Nanobody design against a DUF3052 family protein

Target, a DUF3052 family protein from Actinomycetes: MVVQELGWDDDVDDDVRAAIEEQIGADLVDEESDEIVDVVLLWWREEDGDLVDALISAIGPLADNGVVWVCSPKTGRDGHVEPSEIAEAAPTVGLSQTSNVAVGEQWAGARLVAPKTVKSKR

Starting nanobody, numbered sequentially along the chain: QVQLVESGGGLVQAGGSLRLSCAASGRTSGINYVGWFRQAPGKERESVAAIVIKLDAIHYADSVKGRFTISRDNSKNTVYLQMNSLKPEDTAVYYCAAVDIYNNPPGKPDYYWGQGTQVTVSS

Predicted starting complex, target first:
Amino acid sequence: MVVQELGWDDDVDDDVRAAIEEQIGADLVDEESDEIVDVVLLWWREEDGDLVDALISAIGPLADNGVVWVCSPKTGRDGHVEPSEIAEAAPTVGLSQTSNVAVGEQWAGARLVAPKTVKSKR
Amino acid sequence: QVQLVESGGGLVQAGGSLRLSCAASGRTSGINYVGWFRQAPGKERESVAAIVIKLDAIHYADSVKGRFTISRDNSKNTVYLQMNSLKPEDTAVYYCAAVDIYNNPPGKPDYYWGQGTQVTVSS
Repeated sequence: MVVQELGWDDDVDDDVRAAIEEQIGADLVDEESDEIVDVVLLWWREEDGDLVDALISAIGPLADNGVVWVCSPKTGRDGHVEPSEIAEAAPTVGLSQTSNVAVGEQWAGARLVAPKTVKSKR
Repeated sequence: QVQLVESGGGLVQAGGSLRLSCAASGRTSGINYVGWFRQAPGKERESVAAIVIKLDAIHYADSVKGRFTISRDNSKNTVYLQMNSLKPEDTAVYYCAAVDIYNNPPGKPDYYWGQGTQVTVSS
């Protein structure tokens, strides 16, 4: 499994990063990698720009059935992004949010995937 | 190393229709996103419609939903924008833009842009 990390800055959760690397048995690939990746891990703050642009960039190297994780600061932190903003951005690039979980103590993670046969009415 | 050529712009009366084409050439196998953008004088460029080829997904700006249709010819490297029920507010230079996986900086895609085609809707 290849995991690419985007949006790294010194505010990211190093314990989460280390746990992911241990689980996959490899270092995270960085933004300069040209590899095809199974997962994109995106650390995203409100001031980082246009989330839709970031998602377009993230899906480029993404393998078939790949996943994008958007990690944003929790409520109350600088750069907080409401979970609903992420859920509204995902369909604009053809992704659906399947879960929202805590990522360490200070981040929330939204899991975005390409829908296969899922209909919104259900 | 992708070139985009727009066509189909022009002058049309309000309520009329136009069909824009965006033909891609060069190394097109890596293109995974094609979008239509527009820029009116004194305004910032805005997204109008897009197709994410890799995910087979289509998106429209709220201002054009129900009036504009983006489509792709699967046998060609051409994306279309059918613009119906045109309004004077739709007057702008329309650009197509593409992102490919080989020239895709993280966090902000490096778009290939066409030269633009003028659409003018008279009242």

All structures and outcomes here were predicted by a model, not measured in experiments.

1. The binder received alanine in place of Asn32, which grazed target Ile59 and Gly60 from CDR1, and proline in place of Leu55, which rested on target Ile59, Gly94 and Leu95 from CDR2. Following these mutations, it was predicted to bind far more weakly. No reliable pose emerged; proline may have distorted CDR2.

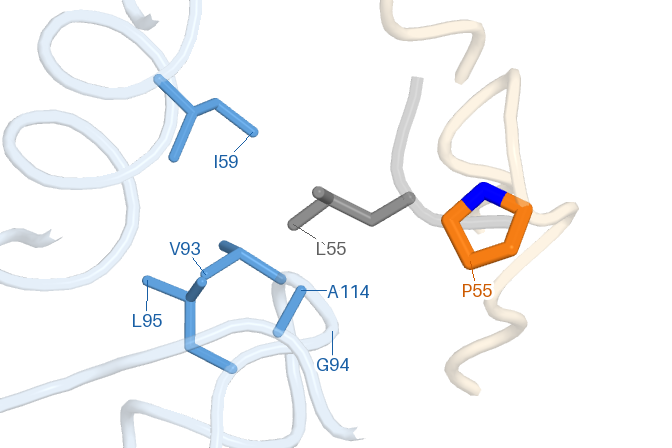
Proline in place of Leu55, overlaid on the earlier pose (old side chain gray, new orange), with target Ile59, Gly94 and Leu95 in blue. In every panel, a dashed line is a polar contact in that particular model; the text counts only contacts that most of the models share.

2. Phenylalanine went in place of Leu55, and leucine in place of Ala57, which brushed target Gly94. For this pair, predicted binding was about steady, and neither was kept. The ring added target Ala114 and Pro115 to the old contacts, and binder Leu57 met target Gly94 and Pro115, without evident benefit.

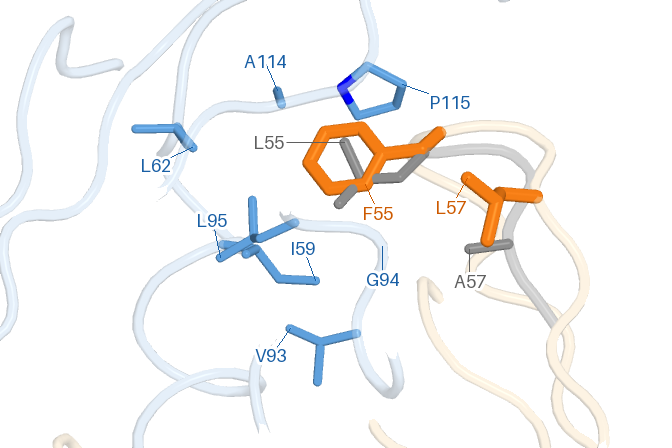
Phenylalanine in place of Leu55 and leucine in place of Ala57, near target Gly94, Ala114 and Pro115.

3. This trial put valine in place of Leu55 and isoleucine in place of Val99, a CDR3 residue against target Ile56. Expected binding was far weaker than the starting design's. The binder could not be placed with confidence, perhaps because these hydrophobic contacts depended on side-chain shape.

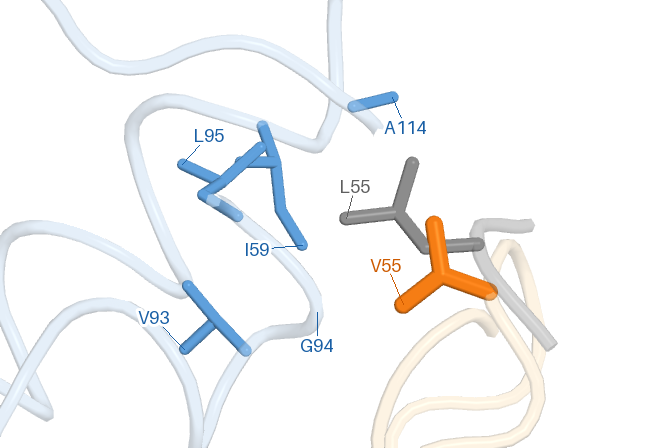
Valine in place of Leu55, near target Ile59, Gly94 and Leu95.

4. Phenylalanine went in place of Tyr33, which touched target Ile56 from CDR1, and glutamate in place of Leu55. Predicted binding went down sharply, leaving no dependable pose. A charge against a nonpolar patch was a plausible cause, as was the missing tyrosine hydroxyl.

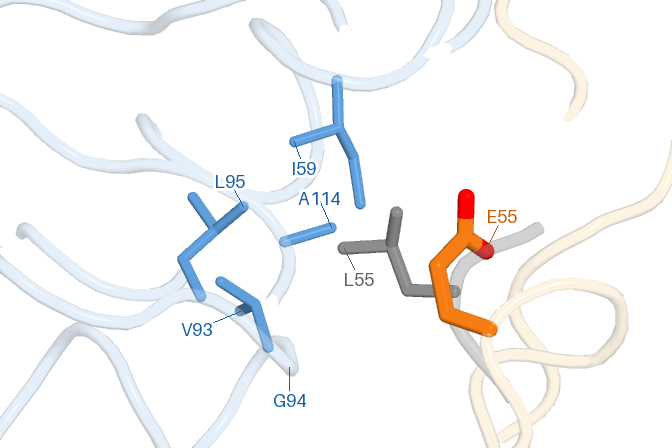
Glutamate in place of Leu55, overlaid on the earlier pose, near target Ile59 and Leu95.

5. CDR3 received arginine in place of Gly107, which skimmed target Asp53, Ala54 and Ser57. The mutant showed enhanced predicted binding and became the best design so far. Arginine lay against target Leu6, Gly7 and Leu42 and formed a salt bridge with target Glu31. Its long side chain probably supplied both packing and charge pairing where glycine offered neither.

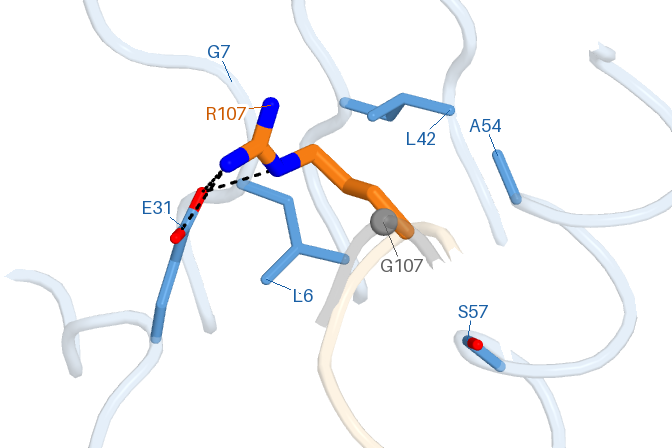
Arginine in place of Gly107, near target Leu6, Gly7, Glu31 and Leu42.

6. Tyrosine went in place of Leu55, still on target Ile59, Gly94 and Leu95, and arginine in place of Lys108, whose backbone hydrogen-bonded to target Ser57. The takeaway: predicted binding improved, and both were carried forward. Tyrosine covered target Ile59, Gly94, Ala114 and Pro115, while arginine only grazed target Asp48 and Ser57. The ring may have helped, but similar contacts brought no gain in trial 2, so credit remained unassigned.

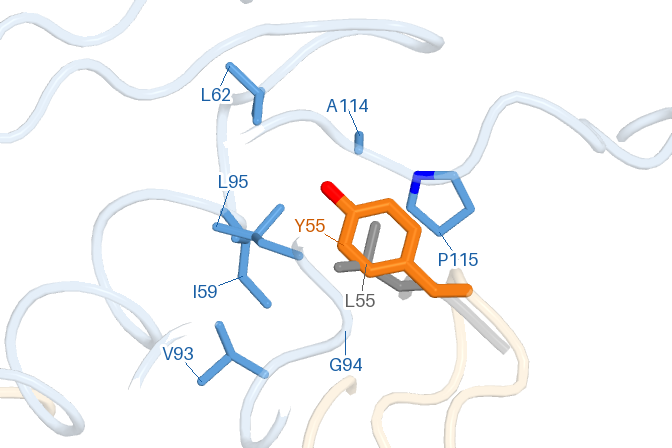
Tyrosine in place of Leu55, near target Ile59, Gly94, Ala114 and Pro115.

7. CDR3 took histidine in place of Pro109, which sat on target Asp53 and Ile56, and leucine in place of Tyr111, which touched and hydrogen-bonded to target Asp53. Following these mutations, the nanobody was predicted to bind far more weakly. No trustworthy pose was found. Losing proline's rigidity, the hydrogen bond, or both could have been responsible.

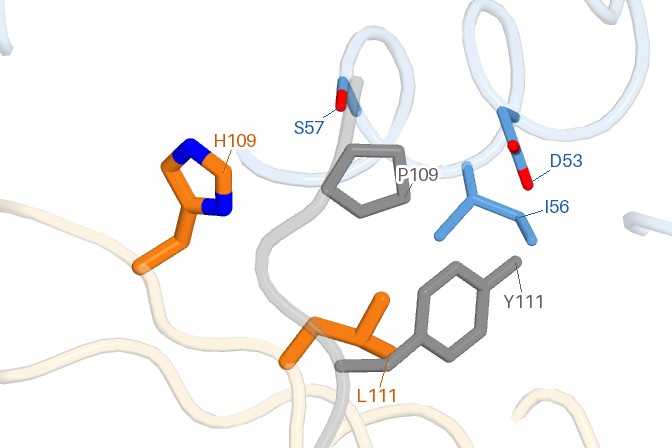
Histidine in place of Pro109 and leucine in place of Tyr111, overlaid on the earlier pose, near target Asp53 and Ile56.

8. Proline went in place of Ile101, which lightly touched target Gly60. For this mutation, predicted binding was lower. Proline made no lasting contact, and binder Arg107 left target Leu6 and Glu31 for target Trp44 and the like-charged Arg45. The backbone constraint may have been felt further along CDR3.

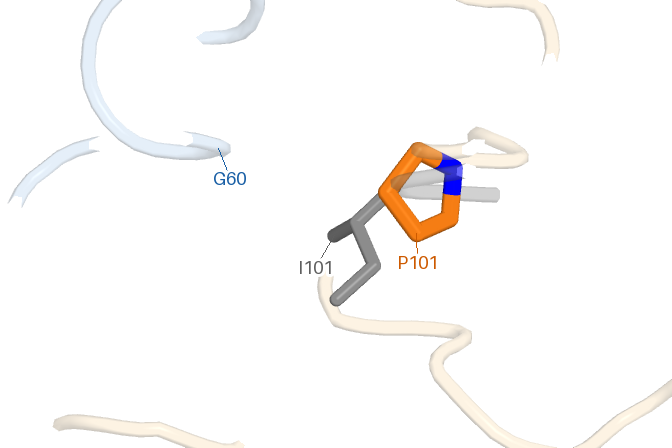
Proline in place of Ile101, near target Gly60.

9. Isoleucine went in place of Val52, which contacted target Ile59 and Val93 from CDR2, and lysine in place of Arg107, the partner of target Glu31. Expected binding was weaker than for the best design so far. Isoleucine retained only target Val93. Lysine kept a backbone hydrogen bond to target Ala54 but traded arginine's packing and salt bridge for target Trp44, suggesting that positive charge alone was insufficient.

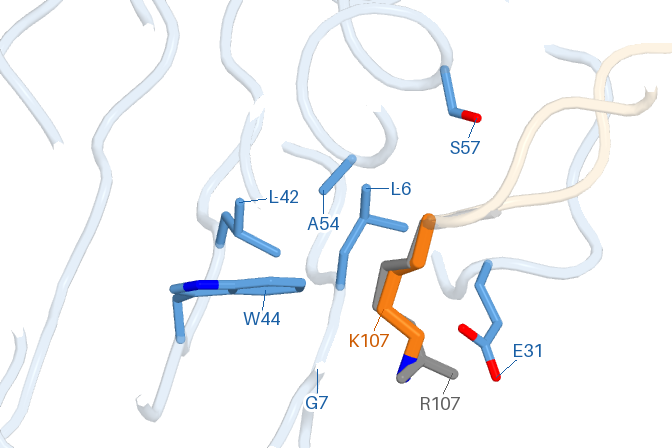
Lysine in place of Arg107, near target Glu31, Trp44 and Ala54.

10. This trial put methionine in place of Tyr33, on target Ile56, and threonine in place of His59, a CDR2 residue on target Thr92. Predicted binding fell steeply. Both replacements kept those partners, but the pose shifted, and binder Asn104 and Pro105 each lost a hydrogen bond to target Ser57. One or both rings may have helped orient the binder.

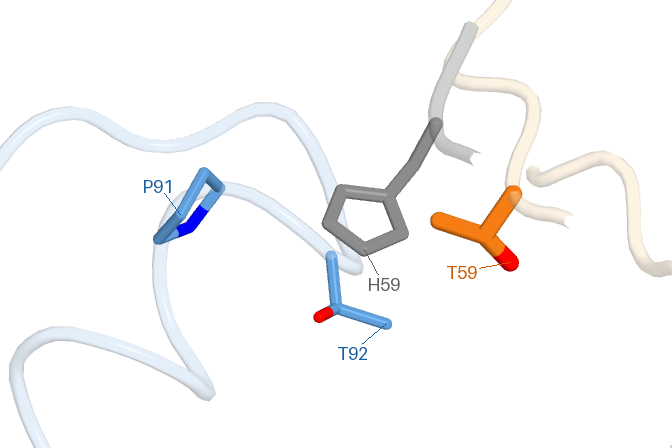
Threonine in place of His59, near target Pro91 and Thr92.

11. The only mutation was glutamate in place of Tyr33, beside target Ile56. The mutant's predicted binding was greatly diminished. Glutamate still reached that residue, but binder Val52 lost target Ile59, and binder Arg107 exchanged its salt bridge to target Glu31 for one to target Asp48. A carboxylate probably suited this hydrophobic surface poorly.

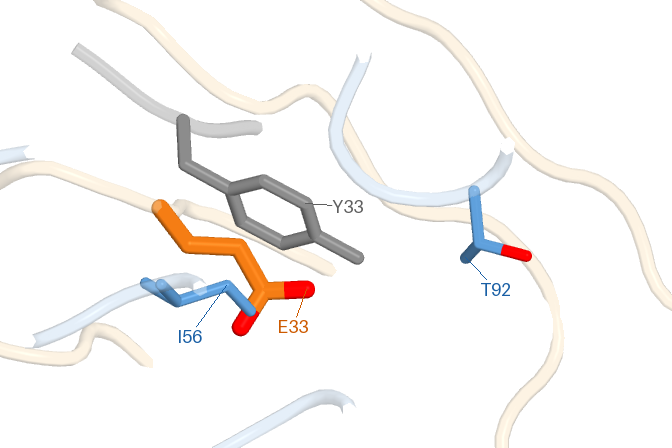
Glutamate in place of Tyr33, near target Ile56 and Thr92.

12. Asparagine went in place of both Tyr55, which covered target Ile59, Gly94, Ala114 and Pro115, and Arg107, which bridged to target Glu31. The takeaway: predicted binding deteriorated severely. Binder Asn55 merely skimmed target Val93, Gly94 and Ala114, while binder Asn107 rested on target Trp44. Short, neutral side chains apparently could not replace the packing and charge pairing.

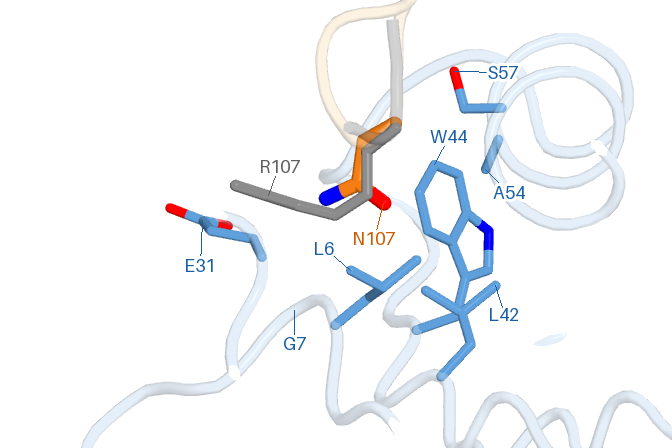
Asparagine in place of Arg107, near target Leu6, Glu31 and Trp44.

13. Isoleucine went in place of Tyr55, on the patch around target Gly94, and tyrosine in place of Pro106, against target Glu31. Following these mutations, the binder was predicted to bind far more weakly. Its placement was uncertain, so contacts offered no explanation, though proline may have been shaping CDR3.

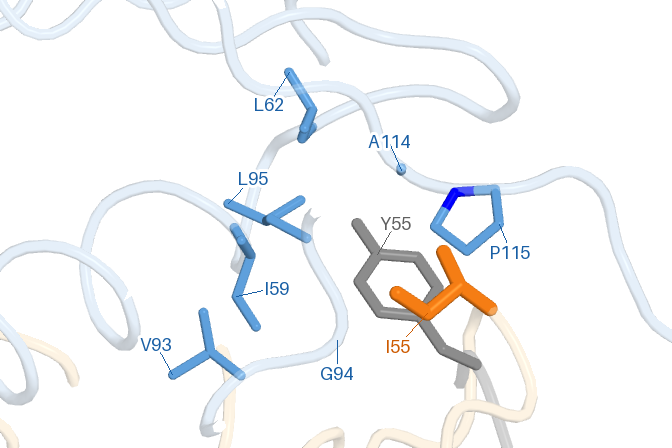
Isoleucine in place of Tyr55, near target Ile59, Gly94 and Ala114.

14. The binder received methionine in place of Tyr33, on target Ile56, and phenylalanine in place of Tyr111, hydrogen-bonded to target Asp53. For this pair, predicted binding was much lower, with no convincing pose. Phenylalanine's lack of a hydroxyl may have mattered, but the same methionine also accompanied the drop in trial 10.

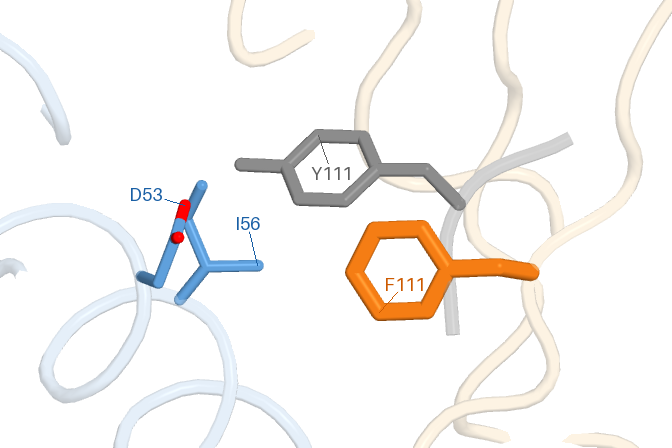
Phenylalanine in place of Tyr111, near target Asp53 and Ile56.

15. Glycine went in place of Tyr55, on the patch around target Gly94, and valine in place of Asn104, which hydrogen-bonded to the side chain and backbone of target Ser57. Expected binding was far weaker than for the best design so far. Glycine only brushed target Lys116 and Thr117, valine touched target Ser57 without hydrogen bonds, and binder Arg107 lost its salt bridge. Any of these losses could have contributed.

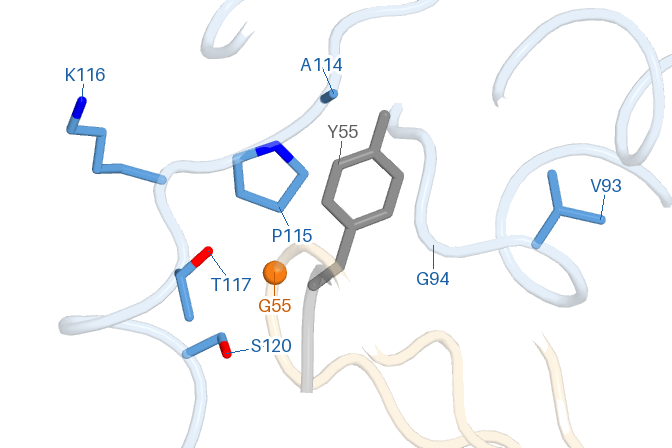
Glycine in place of Tyr55, near target Gly94, Lys116 and Thr117.

16. Phenylalanine went in place of Asn32, which grazed target Ile59, and threonine in place of Ile58, a CDR2 residue without lasting target contact. Predicted binding went up, and both were kept. The ring settled against target Ile56, Ile59 and Gly60, while threonine remained unengaged. Added hydrophobic packing was the likelier cause, although neither mutation was tested alone.

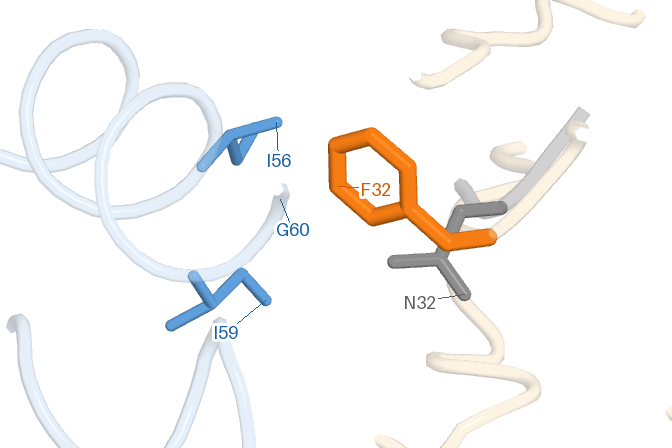
Phenylalanine in place of Asn32, near target Ile56, Ile59 and Gly60.

The best design overall came from trial 16 and carried Phe32, Tyr55, Thr58, Arg107 and Arg108. It was predicted to bind far more strongly than the start, with a confidently modelled interface.

Final sequence: QVQLVESGGGLVQAGGSLRLSCAASGRTSGIFYVGWFRQAPGKERESVAAIVIKYDATHYADSVKGRFTISRDNSKNTVYLQMNSLKPEDTAVYYCAAVDIYNNPPRRPDYYWGQGTQVTVSS

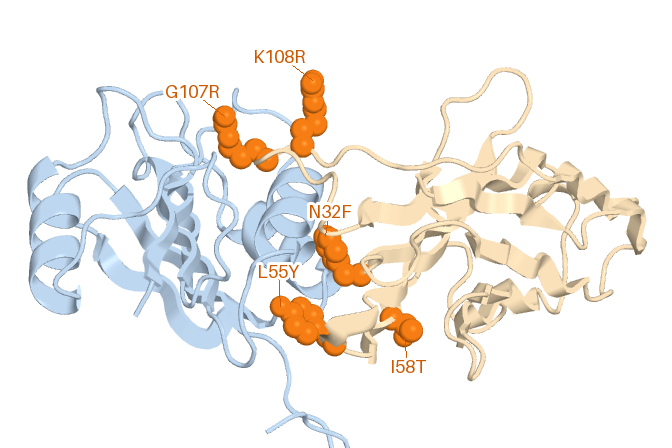
The final complex, with the target pale blue, the binder pale orange and the mutated side chains as orange spheres.

The predictions favored hydrophobic cover for the target helix bearing Ile56, Ile59 and Gly60, supplied by binder aromatics Phe32 and Tyr33 alongside Val99, Ile101 and Pro109. The helix's polar residues took hydrogen bonds: target Asp53 from binder Tyr111, and target Ser57 from binder Asn104 and the CDR3 backbone.

In CDR2, binder Val52 and His59 met target Val93 and Thr92, while binder Lys54 hydrogen-bonded to the target backbone. Binder position 55 accommodated leucine or an aromatic ring, with tyrosine in the best design. Small, beta-branched or acidic residues and proline fared badly there, though always alongside another mutation. The only gain isolated to one mutation was binder Arg107, combining packing with a salt bridge to target Glu31.

The predictions argued against replacing that arginine, even with lysine, and against glutamate at binder position 33 or proline at 101. Paired mutations also suggested keeping the binder's Tyr33, Asn104, Pro106, Pro109 and Tyr111.